Target, a DUF3126 domain-containing protein from Alphaproteobacteria: MTPTEIARVEDYLRRTFDNPKIAVDVPKKKHLPVEMRVGDEFVGVVHRDEDEGEVSYSLNLVILEEDLPPAK

Starting binder, a nanobody (VHH): QVQLQESGGGLVQPGGSLRLSCAASGDIGLFAQMGWYRQAPGHQRELVAVKYYGGRTEYTESVKGRFTISRDNARKMVYLQMNSLKPEDTAVYYCNAVIVLRRGGRQKLEDYWGQGTQVTVSS

Computed backbone of the complex, before any changes:
């Protein structure tokens, strides 16, 4: 993803989720995924897909089990 | 802290096969991305195969149809099956993992590399 694409995805996510704390970061190294965060909290990755000339973006949120409330 | 350990490299004749393994150990969260890269003498490290979060895979063109990346999540392993090996596949092969883990009270992505395993394809 280009820095311009990242900025456009960030704007879309901020508007769609009504959350100005959403950020989408340019990776510091080329092999690293594009990170989405809320404030300072990493929440997932963005991946650009292209299928039959159609471009789409997937957002994969990551929830670690240790961050869930304790089981009853 | 996470450690990656590659194994399965070696010397093989052209047309042969090898299976590389990468074992992850330590304080592991979730693998966001795992892959294999290689570096031949005098060359930059290049992508060989990567498995993205959500299951999508990508291969460099020169290995498509010959190499297969796979993952065993229960054992925290990633594999590279290399078939129909050619002399140009000679390189040090590195395992890379991008891992989601908790550090300093926050979820973060961290980038880890193995030490490499030599693959040599020659007559």
């Amino acid at each position: 993803m280009t820095p311009t694409e990242i900025a456009r995805v960030e704007d879309y996510l901020r508007r769609t989720f009504d959350n100005p704390k959403i950020a989408v970061d340019v990776p510091k190294k080329k092999h690293l995924p594009v990170e989405m965060r809320v404030g300072d909290e990493f929440v997932g990755v963005v991946h650009r897909d292209e299928d039959e000339g159609e471009v789409s973006y997937s957002l994969n949120l990551v929830i670690l089990e240790e961050d869930l409330p304790p089981a009853k | 802290q996470v450690q990656l350990q590659e194994s399965g490299g070696g010397l093989v004749q052209p047309g042969g096969s090898l299976r590389l393994s990468c074992a992850a150990s330590g304080d592991i969260g979730l693998f966001a991305q795992m892959g294999w890269y290689r570096q031949a003498p005098g060359h930059q490290r290049e992508l060989v195969a990567v498995k993205y979060y959500g299951g999508r895979t990508e291969y460099t063109e020169s290995v498509k149809g010959r190499f297969t990346i796979s993952r065993d999540n229960a054992r925290k392993m990633v594999y590279l099956q290399m078939n129909s090996l050619k002399p140009e596949d000679t390189a040090v092969y590195y395992c890379n993992a991008v891992i989601v883990l908790r550090r300093g009270g926050r979820q973060k992505l961290e980038d880890y590399w193995g030490q490499g395993t030599q693959v040599t394809v020659s007559s």

Residues are numbered sequentially along each chain, not by an antibody scheme. The site on the target includes a loop carrying H31, L32 and P33, strands bearing F42, H47 and N60, the nonpolar V62 and L64, and the acidic E35, D40, E41, E66 and D67.

None of these binders has been made or assayed, so all structures and binding effects are computed. Each trial makes substitutions in the template, the best binder so far.

## Trial 1: position 106

R106→P, in CDR3, is predicted to strengthen binding. Arginine only grazes target D40 and E41, whereas proline rests against D40. Binder Q107 gains a backbone-to-backbone hydrogen bond with target F42, though it loses its bond to V62, and binder R102 stops packing on target E66. Proline may steady the loop in a shape that suits the strand. This design becomes the template.

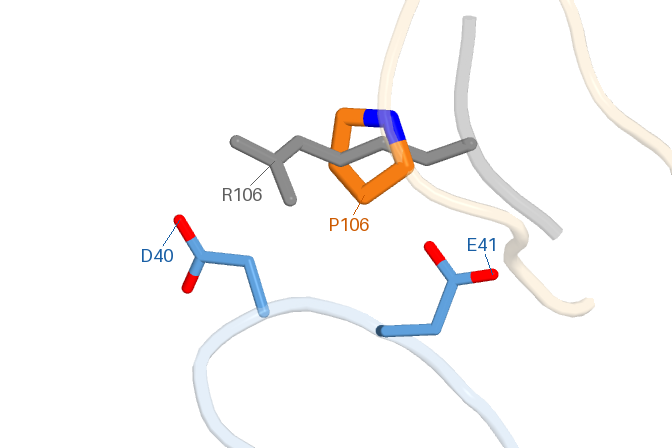
Binder R106→P beside target D40 and E41, with the old side chain gray, the new one orange and target residues blue. Throughout, dashed lines are the polar contacts of just the one model drawn; some don't hold up in repeat predictions, and the text doesn't count them.

## Trial 2: positions 56 and 111

R56→H in CDR2 and D111→R in CDR3 are together predicted to weaken binding greatly. In the template, R56 forms a salt bridge with target D49, while D111 hydrogen-bonds to target H31 and packs on H31 and L32. The variant cannot be placed reliably, leaving the cause open.

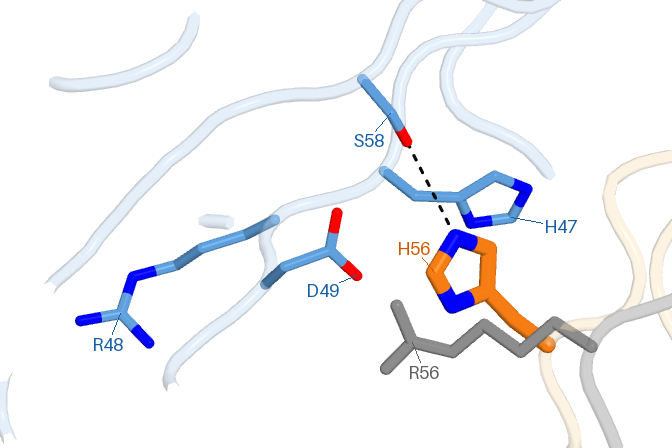
Binder R56→H with target H47, R48, D49 and S58.

## Trial 3: position 107

Q107→R leaves predicted binding about the same. Arginine keeps the main-chain bonds to target E41 and F42 and adds salt bridges to E66 and D67. It gives up glutamine's packing and additional hydrogen bond at F42, and binder V100 leaves target V62. Gains and losses may cancel, and Q107 stays.

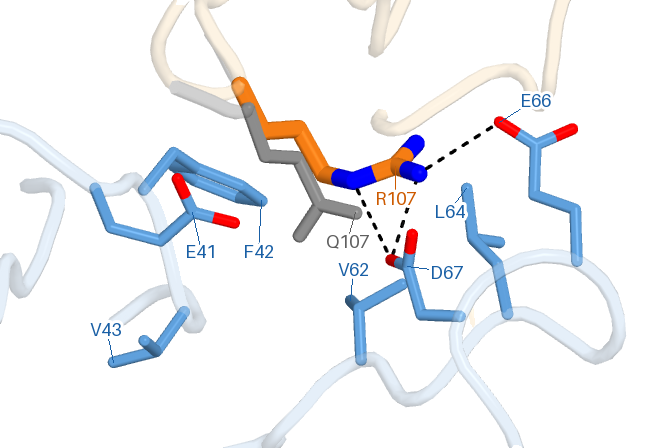
Binder Q107→R with target E41, F42, V43, V62, L64, E66 and D67.

## Trial 4: positions 53 and 109

Pairing Y53→F in CDR2 with L109→R in CDR3 is predicted to weaken binding sharply. Y53 normally lies against target N60 and V62, and L109 against P33, E35 and F42. No dependable pose emerges. A charge may sit poorly by proline and phenylalanine, but neither substitution is isolated.

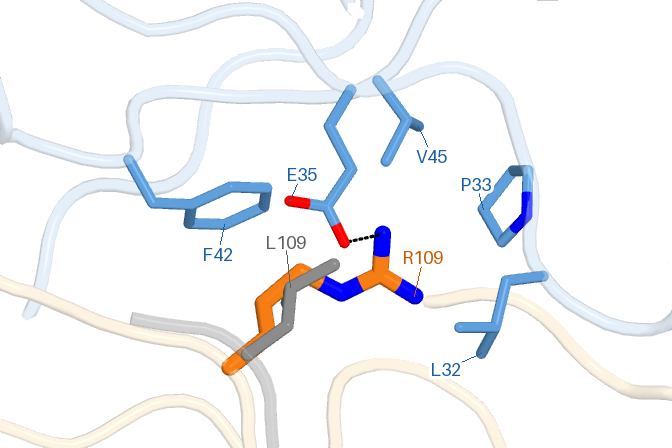
Binder L109→R with target L32, P33, E35, F42 and V45.

## Trial 5: positions 52 and 56

With Y52→N and R56→S, both in CDR2, binding is predicted to weaken greatly. Tyrosine's packing on target H47 and arginine's salt bridge to D49 give way to faint contact with H47. Binder D111 also stops packing on target H31. Shortening both side chains may leave this edge unsupported.

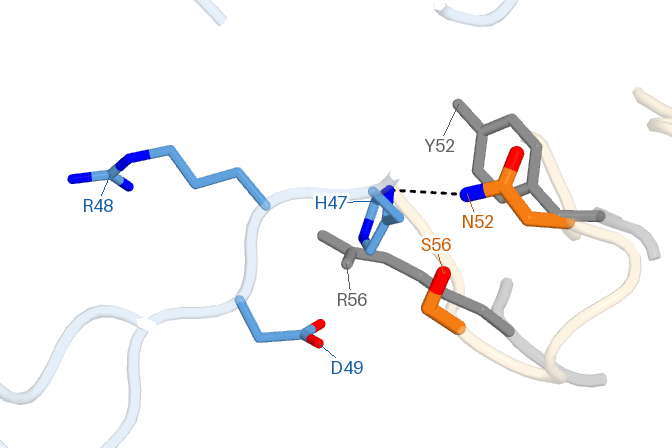
Binder R56→S and Y52→N with target H47, R48 and D49.

## Trial 6: position 30

L30→M, in CDR1, makes little difference to predicted binding. Methionine covers target V62 and L64 as leucine does, suggesting that either greasy side chain serves. The template keeps L30.

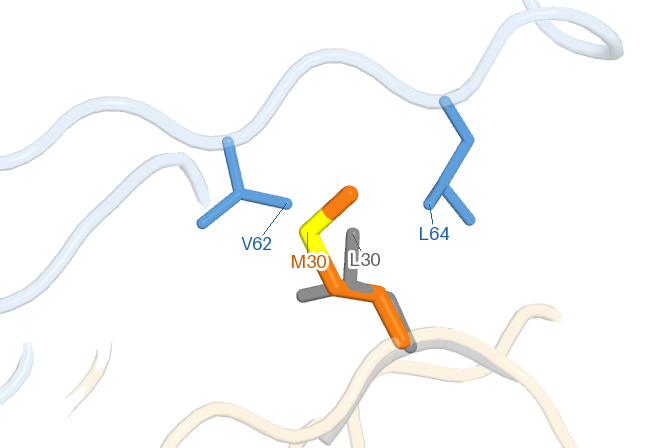
Binder L30→M with target V62 and L64.

## Trial 7: positions 30 and 56

Combining L30→M with R56→T has no clear effect on predicted binding. Methionine again meets target V62 and L64, while threonine only brushes H47 and D49. Since L30→M alone is neutral, the R56 salt bridge appears dispensable. Neither substitution is kept.

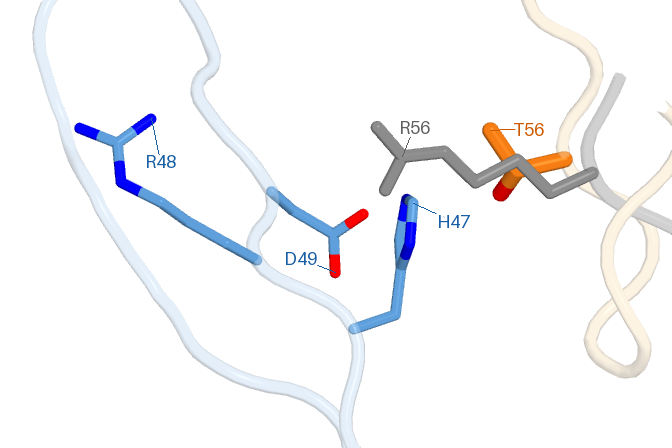
Binder R56→T with target H47, R48 and D49.

## Trial 8: position 109

L109→V is predicted to weaken binding. Valine still meets target E35 and F42 but misses P33, and binder V98 loses its packing on target L32. The shorter side chain probably underfills this space.

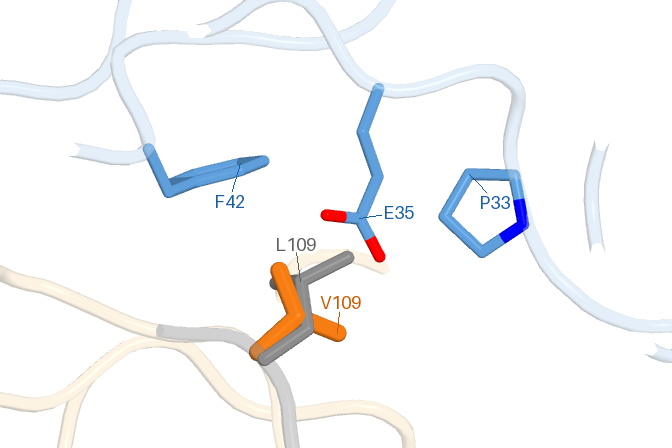
Binder L109→V with target P33, E35 and F42.

## Trial 9: positions 33 and 53

Together, Q33→F in CDR1 and Y53→F are predicted to weaken binding. F33 packs on target P33 but cannot make glutamine's hydrogen bond to the H31 backbone. F53 leaves target N60 and V62 and only skims L61. Either loss could be responsible.

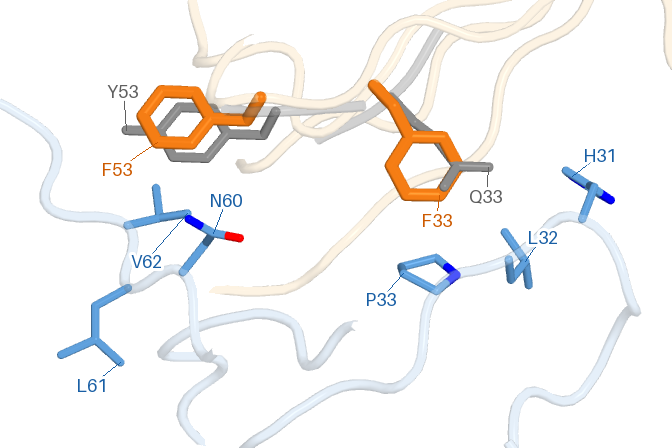
Binder Q33→F and Y53→F with target H31, L32, P33, N60, L61 and V62.

## Trial 10: position 109

For L109→F, the prediction is much weaker binding. The ring touches target P33, E35 and F42 just as leucine does, so the contacts do not explain the drop. Its bulk or flat shape may fit poorly.

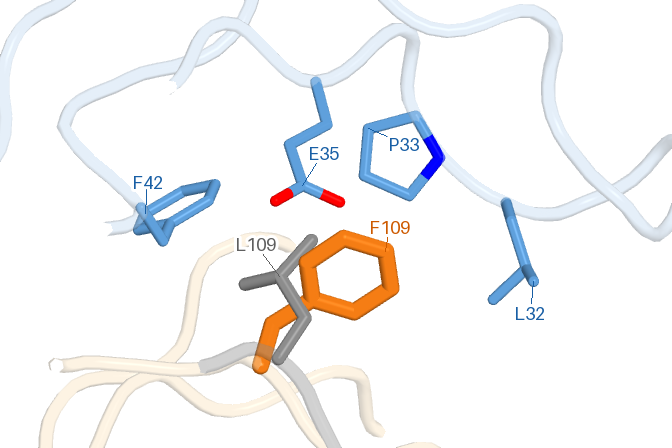
Binder L109→F with target L32, P33, E35 and F42.

## Trial 11: position 102

R102→Y, in CDR3, is predicted to weaken binding severely. The template's arginine forms salt bridges with target E41 and D67, which neutral tyrosine cannot replace. That is a plausible cause, although the variant has no trustworthy pose to inspect.

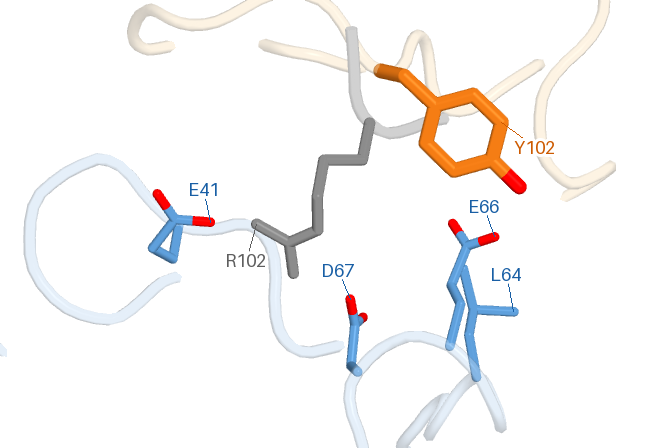
Binder R102→Y with target E41, L64, E66 and D67.

## Trial 12: positions 52 and 109

Binding is predicted to weaken when Y52→W accompanies L109→V. Tryptophan lies on target H47 as tyrosine does, and valine again misses P33. L109→V is unfavorable alone, and the larger ring does not rescue it.

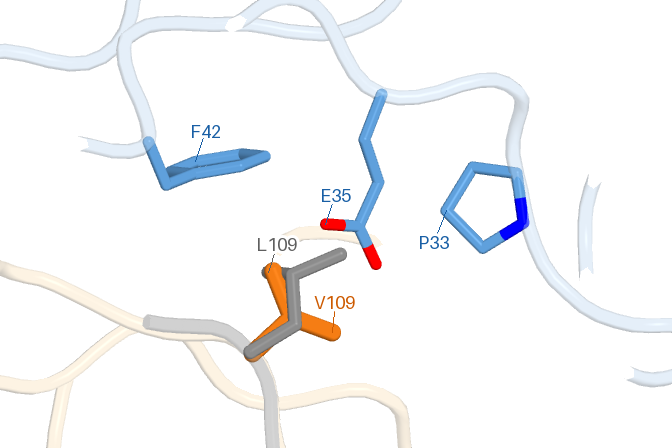
Binder L109→V with target P33, E35 and F42.

## Trial 13: position 102

R102→H is predicted to weaken binding. Histidine packs on target E66 and D67 and hydrogen-bonds to D67, and binder P106 gains contact with target E41, but the salt bridges are gone. Taken with the tyrosine result, this suggests the acidic patch prefers a long, positively charged side chain.

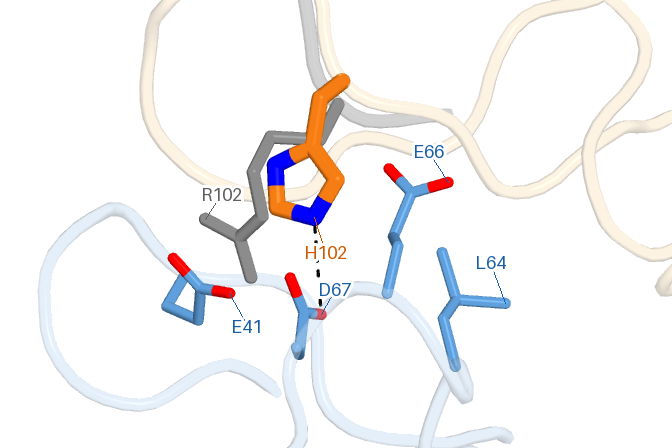
Binder R102→H with target E41, L64, E66 and D67.

## Trial 14: positions 32 and 98

A32→L in CDR1 and V98→L in CDR3 are jointly predicted to strengthen binding. A32 has no steady target contact, whereas its replacement lightly touches target F42, V45 and V62. L98 packs on target L32 and P33, where the template's valine reaches only L32.

Binder L30 loses its packing on target V62, binder Y52 leaves target H47, and the salt bridge from binder R56 to target D49 disappears. Fuller nonpolar packing may outweigh these losses, though neither leucine can be credited alone. Both enter the template.

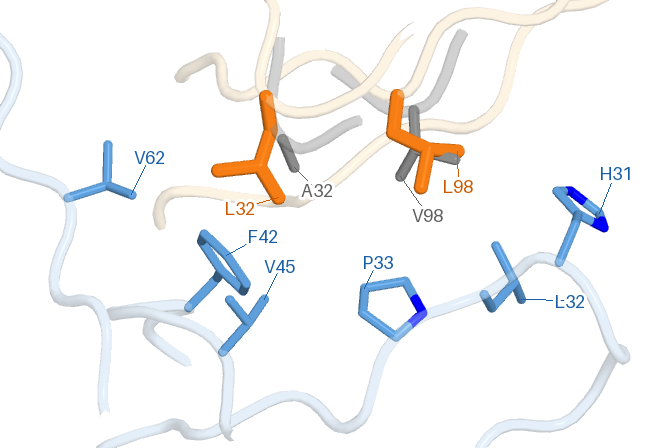
Binder V98→L and A32→L with target H31, L32, P33, F42, V45 and V62.

## Trial 15: positions 32 and 111

L32→P with D111→Q is predicted to weaken binding greatly. Proline makes no lasting target contact, and glutamine loses aspartate's hold on target H31 and only grazes target L32. Binder Q33 and L109 also lose target H31 and P33, respectively. Binder L30 shifts from target L64 to V62, and R56 regains its salt bridge. Either substitution could be loosening the grip on the H31 loop.

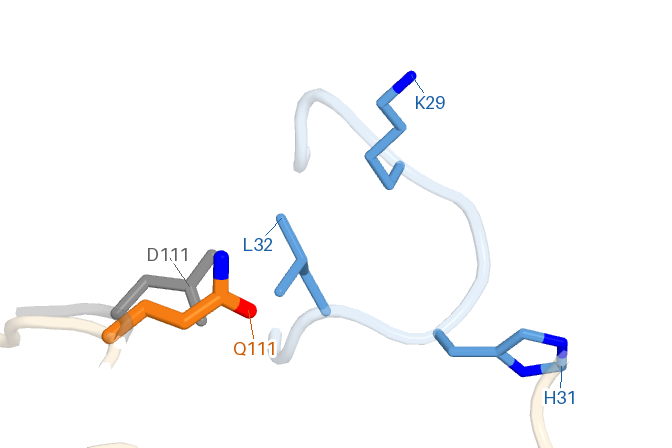
Binder D111→Q with target K29, H31 and L32.

## Trial 16: position 109

L109→Q is predicted to weaken binding by a wide margin. Glutamine still packs on target P33 and F42 and hydrogen-bonds to E35, while binder L32 settles onto target F42 and V45. The contacts alone do not account for the result, but partly burying a polar amide may cost more than its hydrogen bond returns.

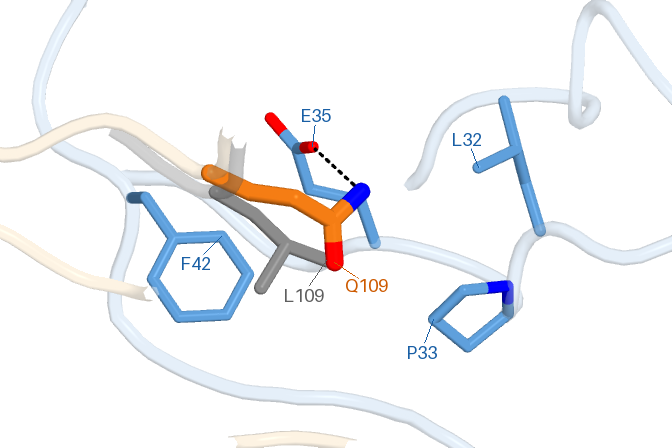
Binder L109→Q with target L32, P33, E35 and F42.

## Trial 17: positions 56 and 98

Under R56→N and L98→D, predicted binding weakens markedly. Asparagine loses the hydrogen bond that R56 makes to target H47 in this template. Aspartate hardly reaches target L32 and P33, though binder L32 gains packing on target V45. A charge facing nonpolar residues seems the likelier cause, given the earlier tolerance of R56→T, but it is not isolated.

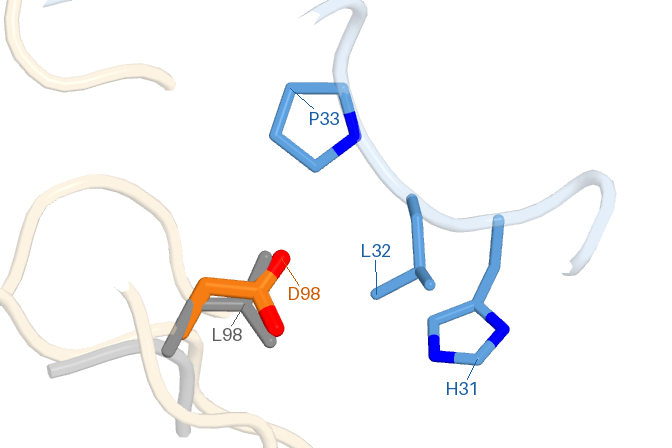
Binder L98→D with target H31, L32 and P33.

## Trial 18: positions 100 and 101

V100→H and L101→I, both in CDR3, are predicted to weaken binding. Histidine keeps valine's contacts with target F42, V62 and L64, and position 101 still only skims L64. Binder Q107 trades a hydrogen bond to the target F42 backbone for bonds to E41 and D67, and binder P106 gains packing on target E41. A polar ring may suit the nonpolar patch poorly, though isoleucine could contribute.

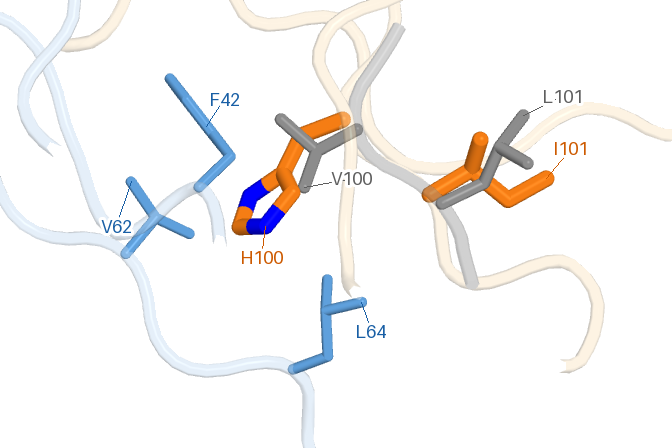
Binder V100→H and L101→I with target F42, V62 and L64.

## What the target wants

The best design, from trial 14, carries A32→L, V98→L and R106→P: QVQLQESGGGLVQPGGSLRLSCAASGDIGLFLQMGWYRQAPGHQRELVAVKYYGGRTEYTESVKGRFTISRDNARKMVYLQMNSLKPEDTAVYYCNALIVLRRGGPQKLEDYWGQGTQVTVSS

It is predicted to bind much more strongly than the starting nanobody, with moderate confidence in the modelled interface.

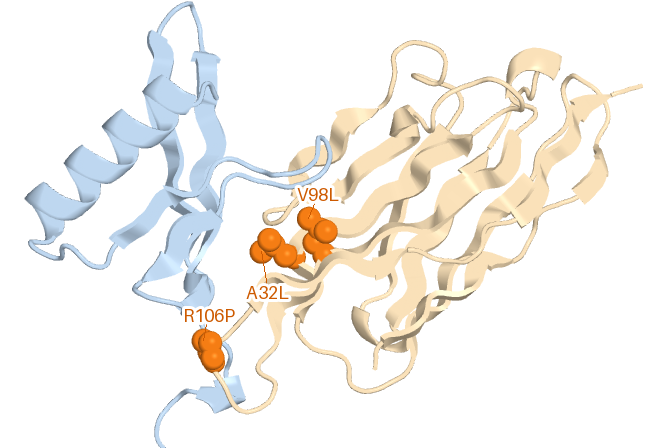
The whole final complex, with the target pale blue, the binder pale orange and side chains that differ from the start as orange spheres.

The predictions favor an interface carried mainly by CDR3, with aliphatic side chains at its center. Binder L98 covers target L32 and P33, binder V100 covers target F42, V62 and L64, and binder L109 fits against target P33, E35 and F42. Leucine at binder position 32 is favored in combination with L98, and position 30 accepts leucine or methionine.

Around this center, they favor arginine at binder position 102 for target E41 and D67, and proline at 106, beside the main-chain bonds from binder Q107 to target E41 and F42. Binder Q33, Y37, D111 and W113 hold target H31 in the model. Binder positions 56 and 107 allow some variation.

The clearest things to avoid are a smaller, aromatic or polar replacement for binder L109 and a ring in place of R102. Paired substitutions also caution against polar or charged residues at 98 and 100, replacing Q33, Y53 or D111, and shortening 52 and 56 together. An added hydrogen bond or salt bridge does not by itself improve predicted binding.